Client: My target is an OsmC family protein from Desulfovibrionaceae: MNMTISYSRQGDVHTIETGGAALPKIVIDNTGVPENQRGGTAKQLLGSAAVFCYMSALLGSLDARGVKYENATATATLEVGPNDLGQGRVKKITIDAAVTLPGEDAPTFERVAKIMKQGCLITGSLHEGVEMAYNLHPEYKD

My starting binder is this nanobody: EVQLVESGGGLVQAGGSLRLSCVASGITFSEDDTAWYRQPPGNERDWVATIDDDYKYYADSVKGRFTVSRDNAKNTLYLQMNSLEPEDTATYYCWDFFNQIWGQGTLVTVSS

The two are predicted to dock like this:
Amino acid sequence: MNMTISYSRQGDVHTIETGGAALPKIVIDNTGVPENQRGGTAKQLLGSAAVFCYMSALLGSLDARGVKYENATATATLEVGPNDLGQGRVKKITIDAAVTLPGEDAPTFERVAKIMKQGCLITGSLHEGVEMAYNLHPEYKD
Amino acid sequence: EVQLVESGGGLVQAGGSLRLSCVASGITFSEDDTAWYRQPPGNERDWVATIDDDYKYYADSVKGRFTVSRDNAKNTLYLQMNSLEPEDTATYYCWDFFNQIWGQGTLVTVSS
Repeated sequence: MNMTISYSRQGDVHTIETGGAALPKIVIDNTGVPENQRGGTAKQLLGSAAVFCYMSALLGSLDARGVKYENATATATLEVGPNDLGQGRVKKITIDAAVTLPGEDAPTFERVAKIMKQGCLITGSLHEGVEMAYNLHPEYKD
Repeated sequence: EVQLVESGGGLVQAGGSLRLSCVASGITFSEDDTAWYRQPPGNERDWVATIDDDYKYYADSVKGRFTVSRDNAKNTLYLQMNSLEPEDTATYYCWDFFNQIWGQGTLVTVSS
């Protein structure tokens, strides 16, 4: 099953259409944003996907064990550094997740925590690496 | 080609039994986190049962009546439903937490 994400740009506004119901579009509007404050958006989106995927898996596993958690929060911290060729890369993403749950569910949480060591679909894909292909289709004007 | 396929649904009288199966293809069920959910007509999808290795968890509404199991050699998840009641009427789905994939569902109708 393939998912298609579409990008377009008009002026300083970038639009990404996801085709999803809950997040149909992402609008990145640099209109009026000073040049030295632009940038990092792709890393922000990567971190967003990682933290959302991880938390969805964690909370879903708790839900499917009858655990009534509250105050679910998380942060994703991205470390950027060069590879061997001096190119910038996201080298590490650390997710810190916190939930509040009944003390009686501690043994169940320990099982969930053990399962979560393998992460989720997105973080697992990043850990294994993803094959990339690039196709350029220029159109030349007179 | 990556999919979960449920089967075993049908029409059954109250007090009866059914065994649902969910077969994974294109992936292996996660060893530690697979579950059954159900969606009653016109309602939201509700959790039913989870199996994690040898640990089994059940929603209060089905505890004592339903049993979840897995056959790893057949890449198949099962739900044995006994003492069925009309309120068990729903489309039953399997879910694999690691792969984040749903099956298409199998309809169970319990007549009074």

Where does it sit?

Consultant: On a mostly helical surface. Numbering each chain sequentially, binder Asp33 and Asp52 form salt bridges with target Arg65, and Asp52 also with Arg111. Binder Trp47 and Thr50 hydrogen-bond to the backbone of target Ala64, while CDR3 reaches target Gly60, Ser61, Gln118 and Leu121. Every structure and binding change here is computed, not measured.

Client: Tyr55 in CDR2 rests against target Arg111, and Phe98 in CDR3 against target Gln118. Would p.Tyr55Arg/p.Phe98Tyr bind any differently from the starting design?

Consultant: Yes, it is predicted to bind more weakly. No reliable pose emerges, so contacts cannot explain why. The starting design remains the running best.

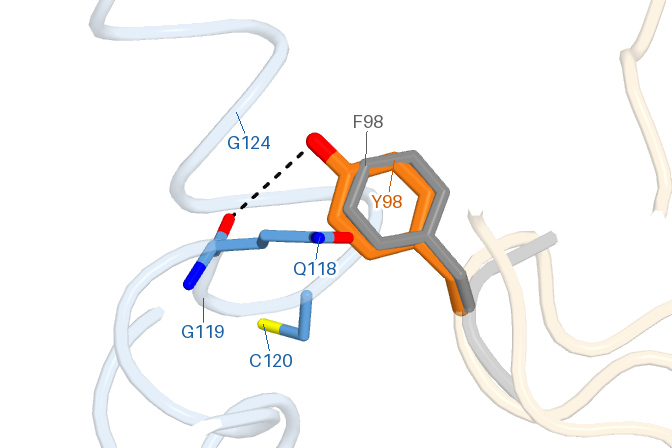
p.Phe98Tyr near target Gln118, Gly119 and Cys120, with the old side chain gray, the new one orange and target residues blue. Each close-up shows one of several predicted models, with close polar atoms joined by dashes; the description keeps to bonds found in a majority of the models.

Client: Phe97 lies against target Gly60, Ser61 and Ala64, and Phe98 against Gln118. Would p.Phe97Arg/p.Phe98Tyr compromise the binder's hold?

Consultant: Unlikely; the predicted hold tightens, making this the running best. Arg97 contacts target Ala57, Ser61, Ile115 and Met116 and hydrogen-bonds to the Gly119 backbone. Tyr98 lies along target Gln118 through Leu121, bonding to the backbones of Cys120 and Leu121. Binder Tyr37 also gains a hydrogen bond to target Asp63, though Asp32 loses one to Arg65. Together, the substitutions probably anchor CDR3 to the target loop's exposed backbone.

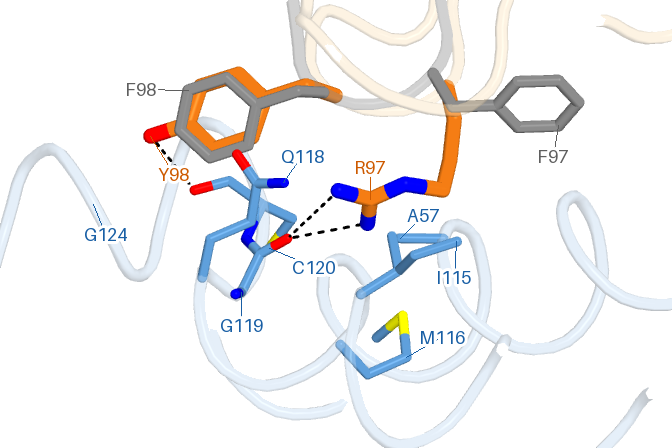
p.Phe97Arg/p.Phe98Tyr among target Ala57, Ile115, Met116, Gly119 and Cys120.

Client: Asp52 pairs with target Arg65 and Arg111, and Tyr98 follows that loop. Does p.Asp52Gly/p.Tyr98Val weaken the interaction?

Consultant: Yes, greatly, by prediction, and the pose is uncertain. Glycine cannot form salt bridges and valine lacks tyrosine's ring and hydroxyl, so either could be responsible.

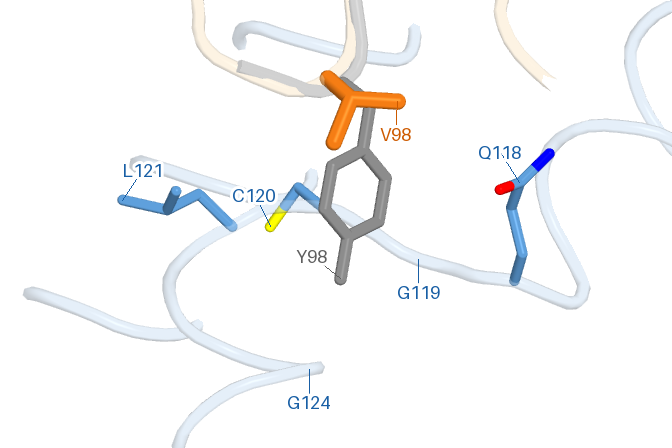
p.Tyr98Val laid onto the earlier design's pose, near target Gln118 through Leu121.

Client: Asp52 bridges those arginines, and Gln100 in CDR3 touches target Ser56. How does binding shift, if at all, with p.Asp52Glu/p.Gln100Leu?

Consultant: Predicted binding shifts upward, and both substitutions enter the running best. Glu52 keeps both salt bridges, while Leu100 covers target Cys53, Ser56 and Ala57. Leucine plausibly suits these small residues better than a polar amide does, though its contribution is not isolated.

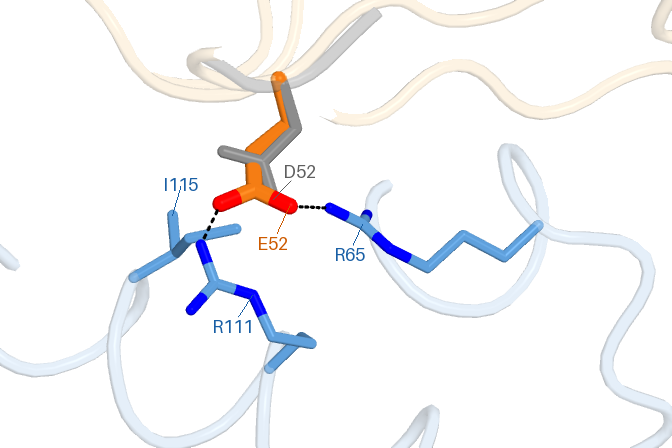
p.Asp52Glu beside target Arg65, Arg111 and Ile115.

Client: In CDR2, Asp53 grazes target Arg111 and Tyr55 leans on it. Is binding enhanced by p.Asp53Tyr/p.Tyr55Arg?

Consultant: No, it is predicted to diminish. Tyr53 only brushes target Arg111 and Gln118, and Arg55 sets its positive charge against Arg111. Losing an acid while adding a base may be unfavorable here, at least alongside Glu52.

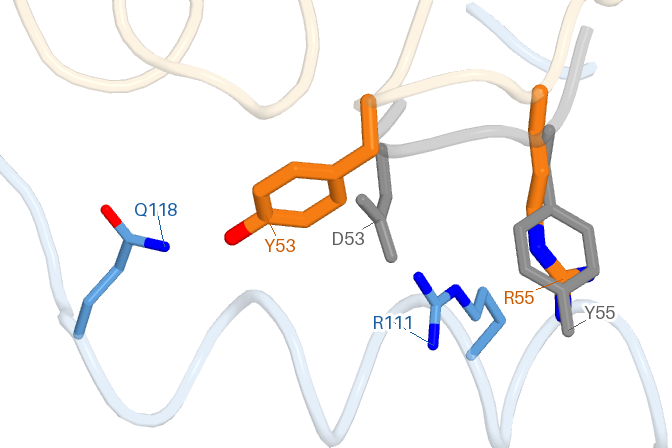
p.Asp53Tyr/p.Tyr55Arg near target Arg111 and Gln118.

Client: Asp32 in CDR1 skims target Ile115 and Gln118, and Glu52 bridges the arginines and touches Ile115. Does p.Asp32Trp/p.Glu52Asp impair binding?

Consultant: Yes, modelled binding is impaired. Trp32 settles against target Ile115 and Gln118, and Asp52 keeps the salt bridges. However, binder Arg97 loses target Ile115 and Met116, and Leu100 loses Cys53. The bulky indole may be displacing CDR3.

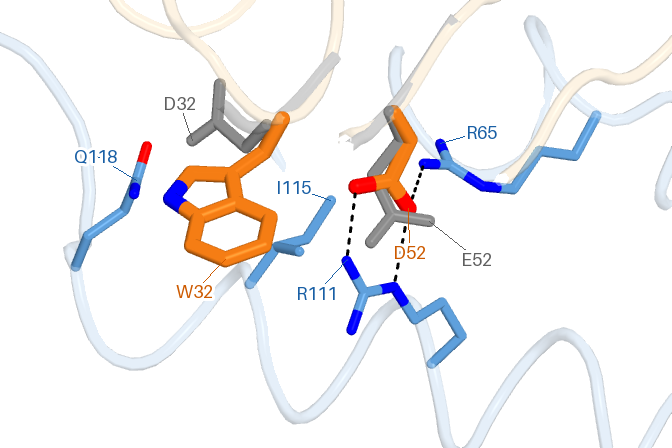
p.Asp32Trp/p.Glu52Asp with target Arg65, Arg111, Ile115 and Gln118.

Client: Arg97 bonds to the backbone of target Gly119, and Tyr98 to those of Cys120 and Leu121. Would p.Arg97Phe/p.Tyr98Phe bind any differently from the running best?

Consultant: Yes, far more weakly in the prediction. The phenylalanines resume their original contacts, those hydrogen bonds vanish, and binder Leu100 leaves target Cys53 and Ser56. This supports the idea that the pair positions CDR3 as a whole.

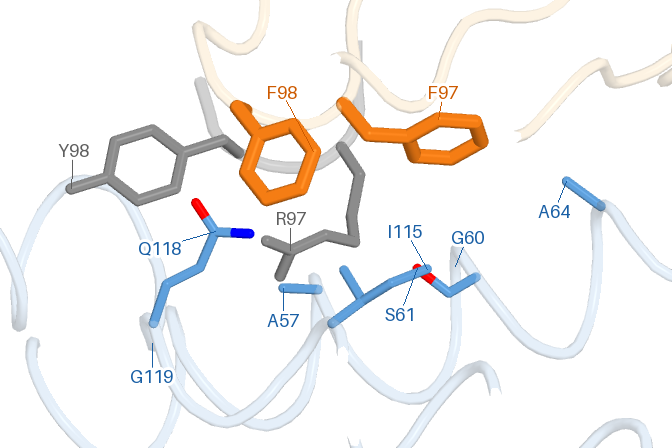
p.Arg97Phe/p.Tyr98Phe near target Gly60, Ser61, Ala64, Gln118 and Gly119.

Client: Glu52, Asp53 and Tyr55 all border target Arg111. Would p.Glu52Asp/p.Asp53Tyr/p.Tyr55Arg compromise the hold?

Consultant: Unlikely; the predicted hold stays about the same, so the running best stands. Asp52 keeps both salt bridges and adds a backbone hydrogen bond to target Arg111, which Tyr53 grazes and Arg55 still presses against. Only Asp52 distinguishes this mutant from p.Asp53Tyr/p.Tyr55Arg, so the shorter acid appears to suit that combination better.

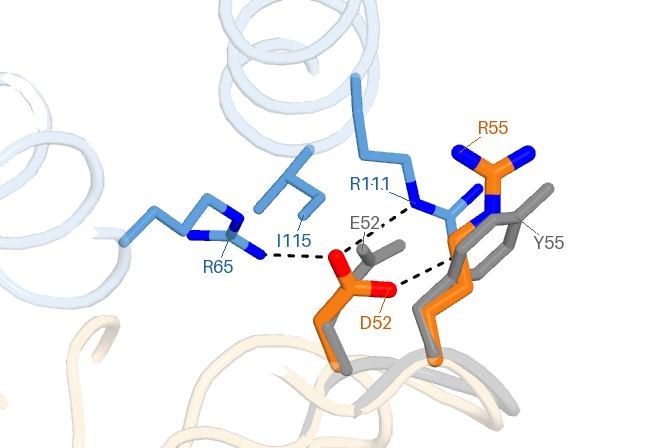
p.Glu52Asp/p.Tyr55Arg beside target Arg65, Arg111 and Ile115.

Client: Tyr98 runs along target Gly119 to Leu121, and Asn99 just reaches Leu121. Does p.Tyr98Glu/p.Asn99His weaken the interaction?

Consultant: Yes, the computed interaction weakens sharply. Glu98 hardly meets target Leu121, His99 finds no stable partner, and binder Arg97 and Leu100 lose some contacts. A flexible acid probably cannot replace a ring lying along the loop.

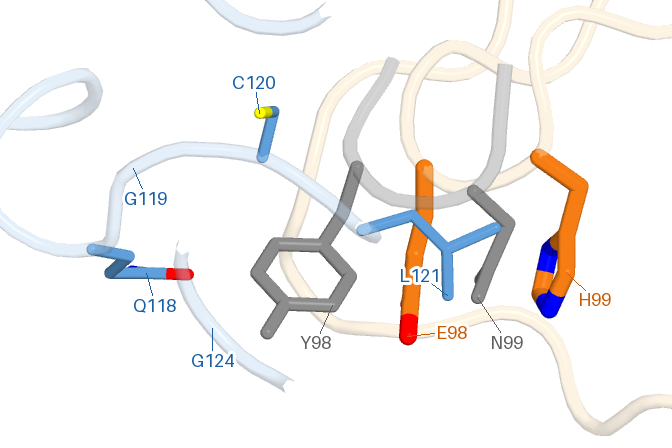
p.Tyr98Glu/p.Asn99His near target Gln118 through Leu121.

Client: Asp53 brushes target Arg111, Tyr57 in CDR2 rests on Arg65, and Tyr98 holds the loop. How does binding shift with p.Asp53Ser/p.Tyr57Leu/p.Tyr98Asn?

Consultant: It is predicted to shift far downward, with no dependable pose. Removing two aromatic contacts is a plausible cause, but the substitutions cannot be separated.

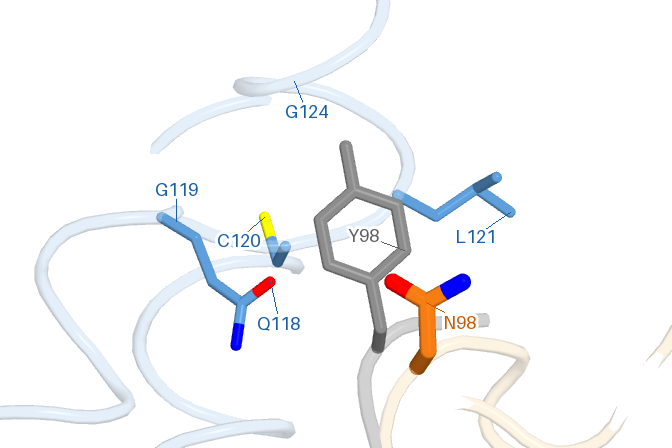
p.Tyr98Asn near target Gln118 through Leu121.

Client: Tyr57 rests on target Arg65, and Arg97 spans from Ala57 to Gly119. Is binding enhanced by p.Tyr57Asn/p.Arg97Gln?

Consultant: No, predicted binding is greatly diminished. Asn57 scarcely reaches target Arg65. Gln97 hydrogen-bonds to target Ala57 and Ser61 but seems too short for Ile115, Met116 and Gly119. A new salt bridge from binder Asp54 to target Arg111 apparently cannot compensate.

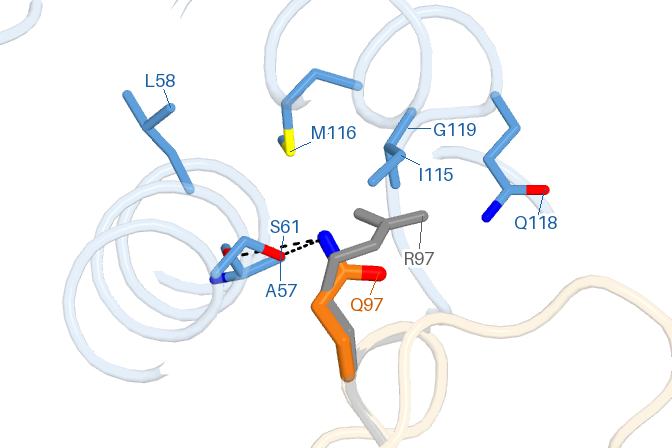
p.Arg97Gln among target Ala57, Ser61, Ile115, Met116 and Gly119.

Client: Thr50 in CDR2 bonds to the backbone of target Ala64, and Tyr98 to the loop's. Does p.Thr50Val/p.Tyr98His impair binding?

Consultant: Yes, severely, according to the prediction, and no trustworthy pose results. Valine lacks threonine's hydroxyl and histidine is shorter than tyrosine, so two anchors may be lost together.

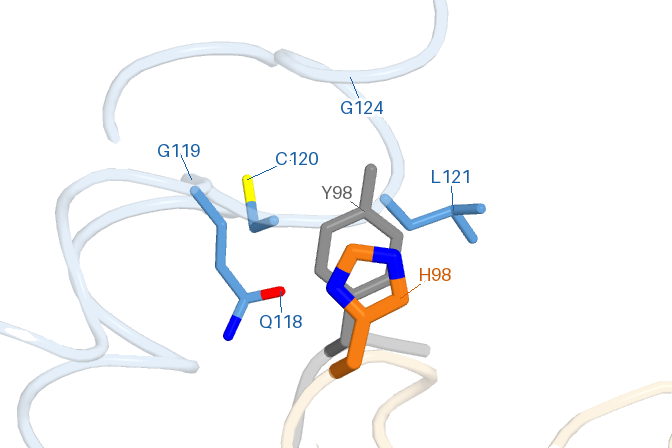
p.Tyr98His near target Gln118 through Leu121.

Client: Tyr55 and Tyr57 lie against target Arg111 and Arg65, respectively. Would p.Tyr55His/p.Tyr57Met bind any differently from the running best?

Consultant: Yes, it is expected to bind more weakly. Both new residues keep the same partners, so contacts do not explain the loss. Perhaps methionine offers arginine a poorer surface than a flat ring does.

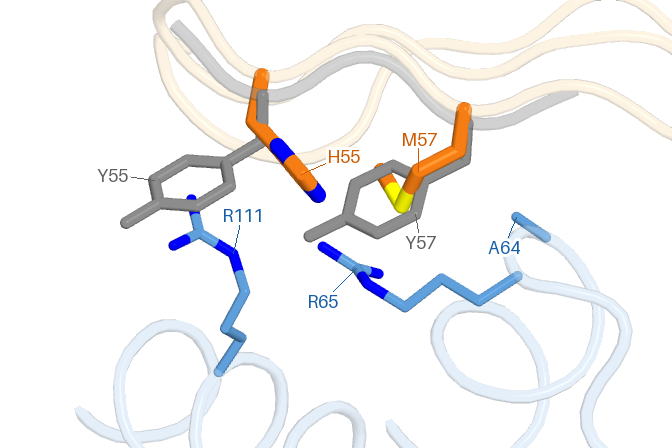
p.Tyr55His/p.Tyr57Met with target Ala64, Arg65 and Arg111.

Client: Ala35, at the end of CDR1, lightly touches target Ala64, and Tyr55 meets Arg111. Would p.Ala35Tyr/p.Tyr55Asn compromise the hold?

Consultant: Yes, the predicted hold is badly compromised. The pose is unresolved, so crowding by Tyr35 near target Ala64 is only a guess, and Asn55 may contribute.

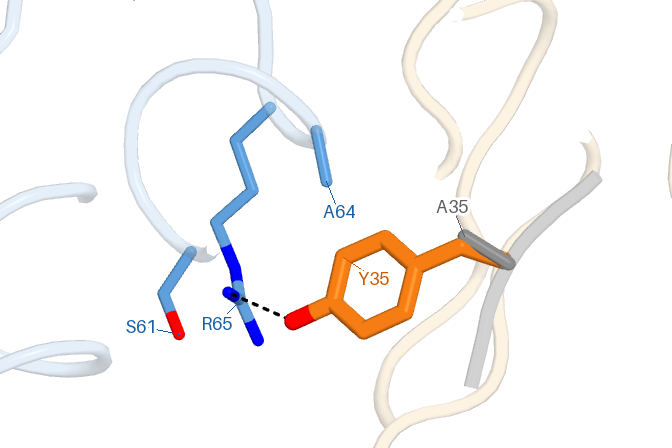
p.Ala35Tyr near target Ser61, Ala64 and Arg65.

Client: Glu52 bridges target Arg65 and Arg111, Tyr55 touches Arg111, and Lys56 in CDR2 has no lasting target contact. Does p.Glu52Asp/p.Tyr55Arg/p.Lys56Thr weaken the interaction?

Consultant: No, the predicted interaction tightens, giving a new running best. Asp52 keeps both salt bridges, Arg55 lies against target Arg111 despite their like charges, and Thr56 makes no steady contact. Binder Asp54 gains a salt bridge to target Arg111, and Glu31 a backbone hydrogen bond to Gln118. Keeping Asp53 and removing the lysine may offset Arg55's charge, but no single substitution earns the credit.

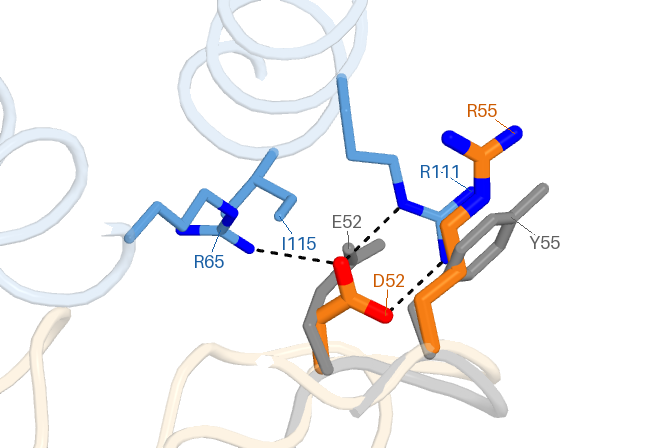
p.Glu52Asp/p.Tyr55Arg beside target Arg65, Arg111 and Ile115.

Client: Which design is best overall?

Consultant: That one, which differs from the start by p.Tyr55Arg/p.Lys56Thr/p.Phe97Arg/p.Phe98Tyr/p.Gln100Leu. It is predicted to bind far better, with a confidently modelled interface: EVQLVESGGGLVQAGGSLRLSCVASGITFSEDDTAWYRQPPGNERDWVATIDDDRTYYADSVKGRFTVSRDNAKNTLYLQMNSLEPEDTATYYCWDRYNLIWGQGTLVTVSS

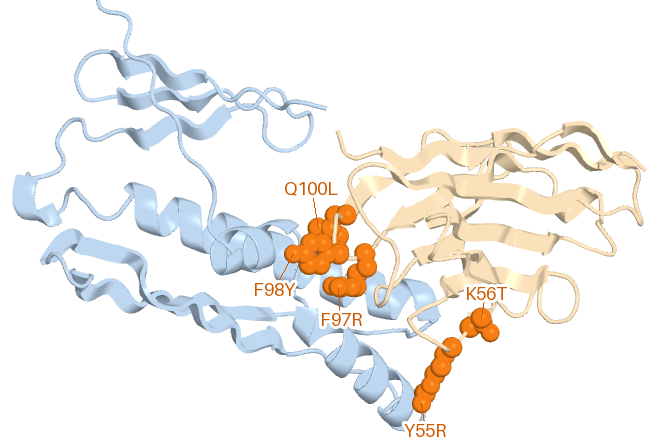
The final complex, with the target pale blue, the binder pale orange and side chains that differ from the start as orange spheres.

Client: So what does this target want from a binder?

Consultant: The predictions favor a CDR3 fastened to the target's Gly119 to Leu121 backbone by a long hydrogen-bond donor, Arg97, and a hydroxyl-bearing ring, Tyr98. Every mutant replacing either fares much worse, though always with another substitution present. Hydrophobic Leu100 appears to suit target Cys53, Ser56 and Ala57.

Around target Arg65 and Arg111, they favor binder acids at 33, 52 and 54, with Tyr57 against Arg65. Position 52 accepts aspartate or glutamate depending on its neighbors, and Arg55 is likewise context-dependent. Binder Trp47 and Thr50 supply hydrogen bonds to target Ala64, and Tyr37 one to Asp63.

More tentatively, they argue against bulky rings at binder positions 32 and 35, losing the hydroxyl at 50 or the ring at 57, and making CDR2 more positive overall.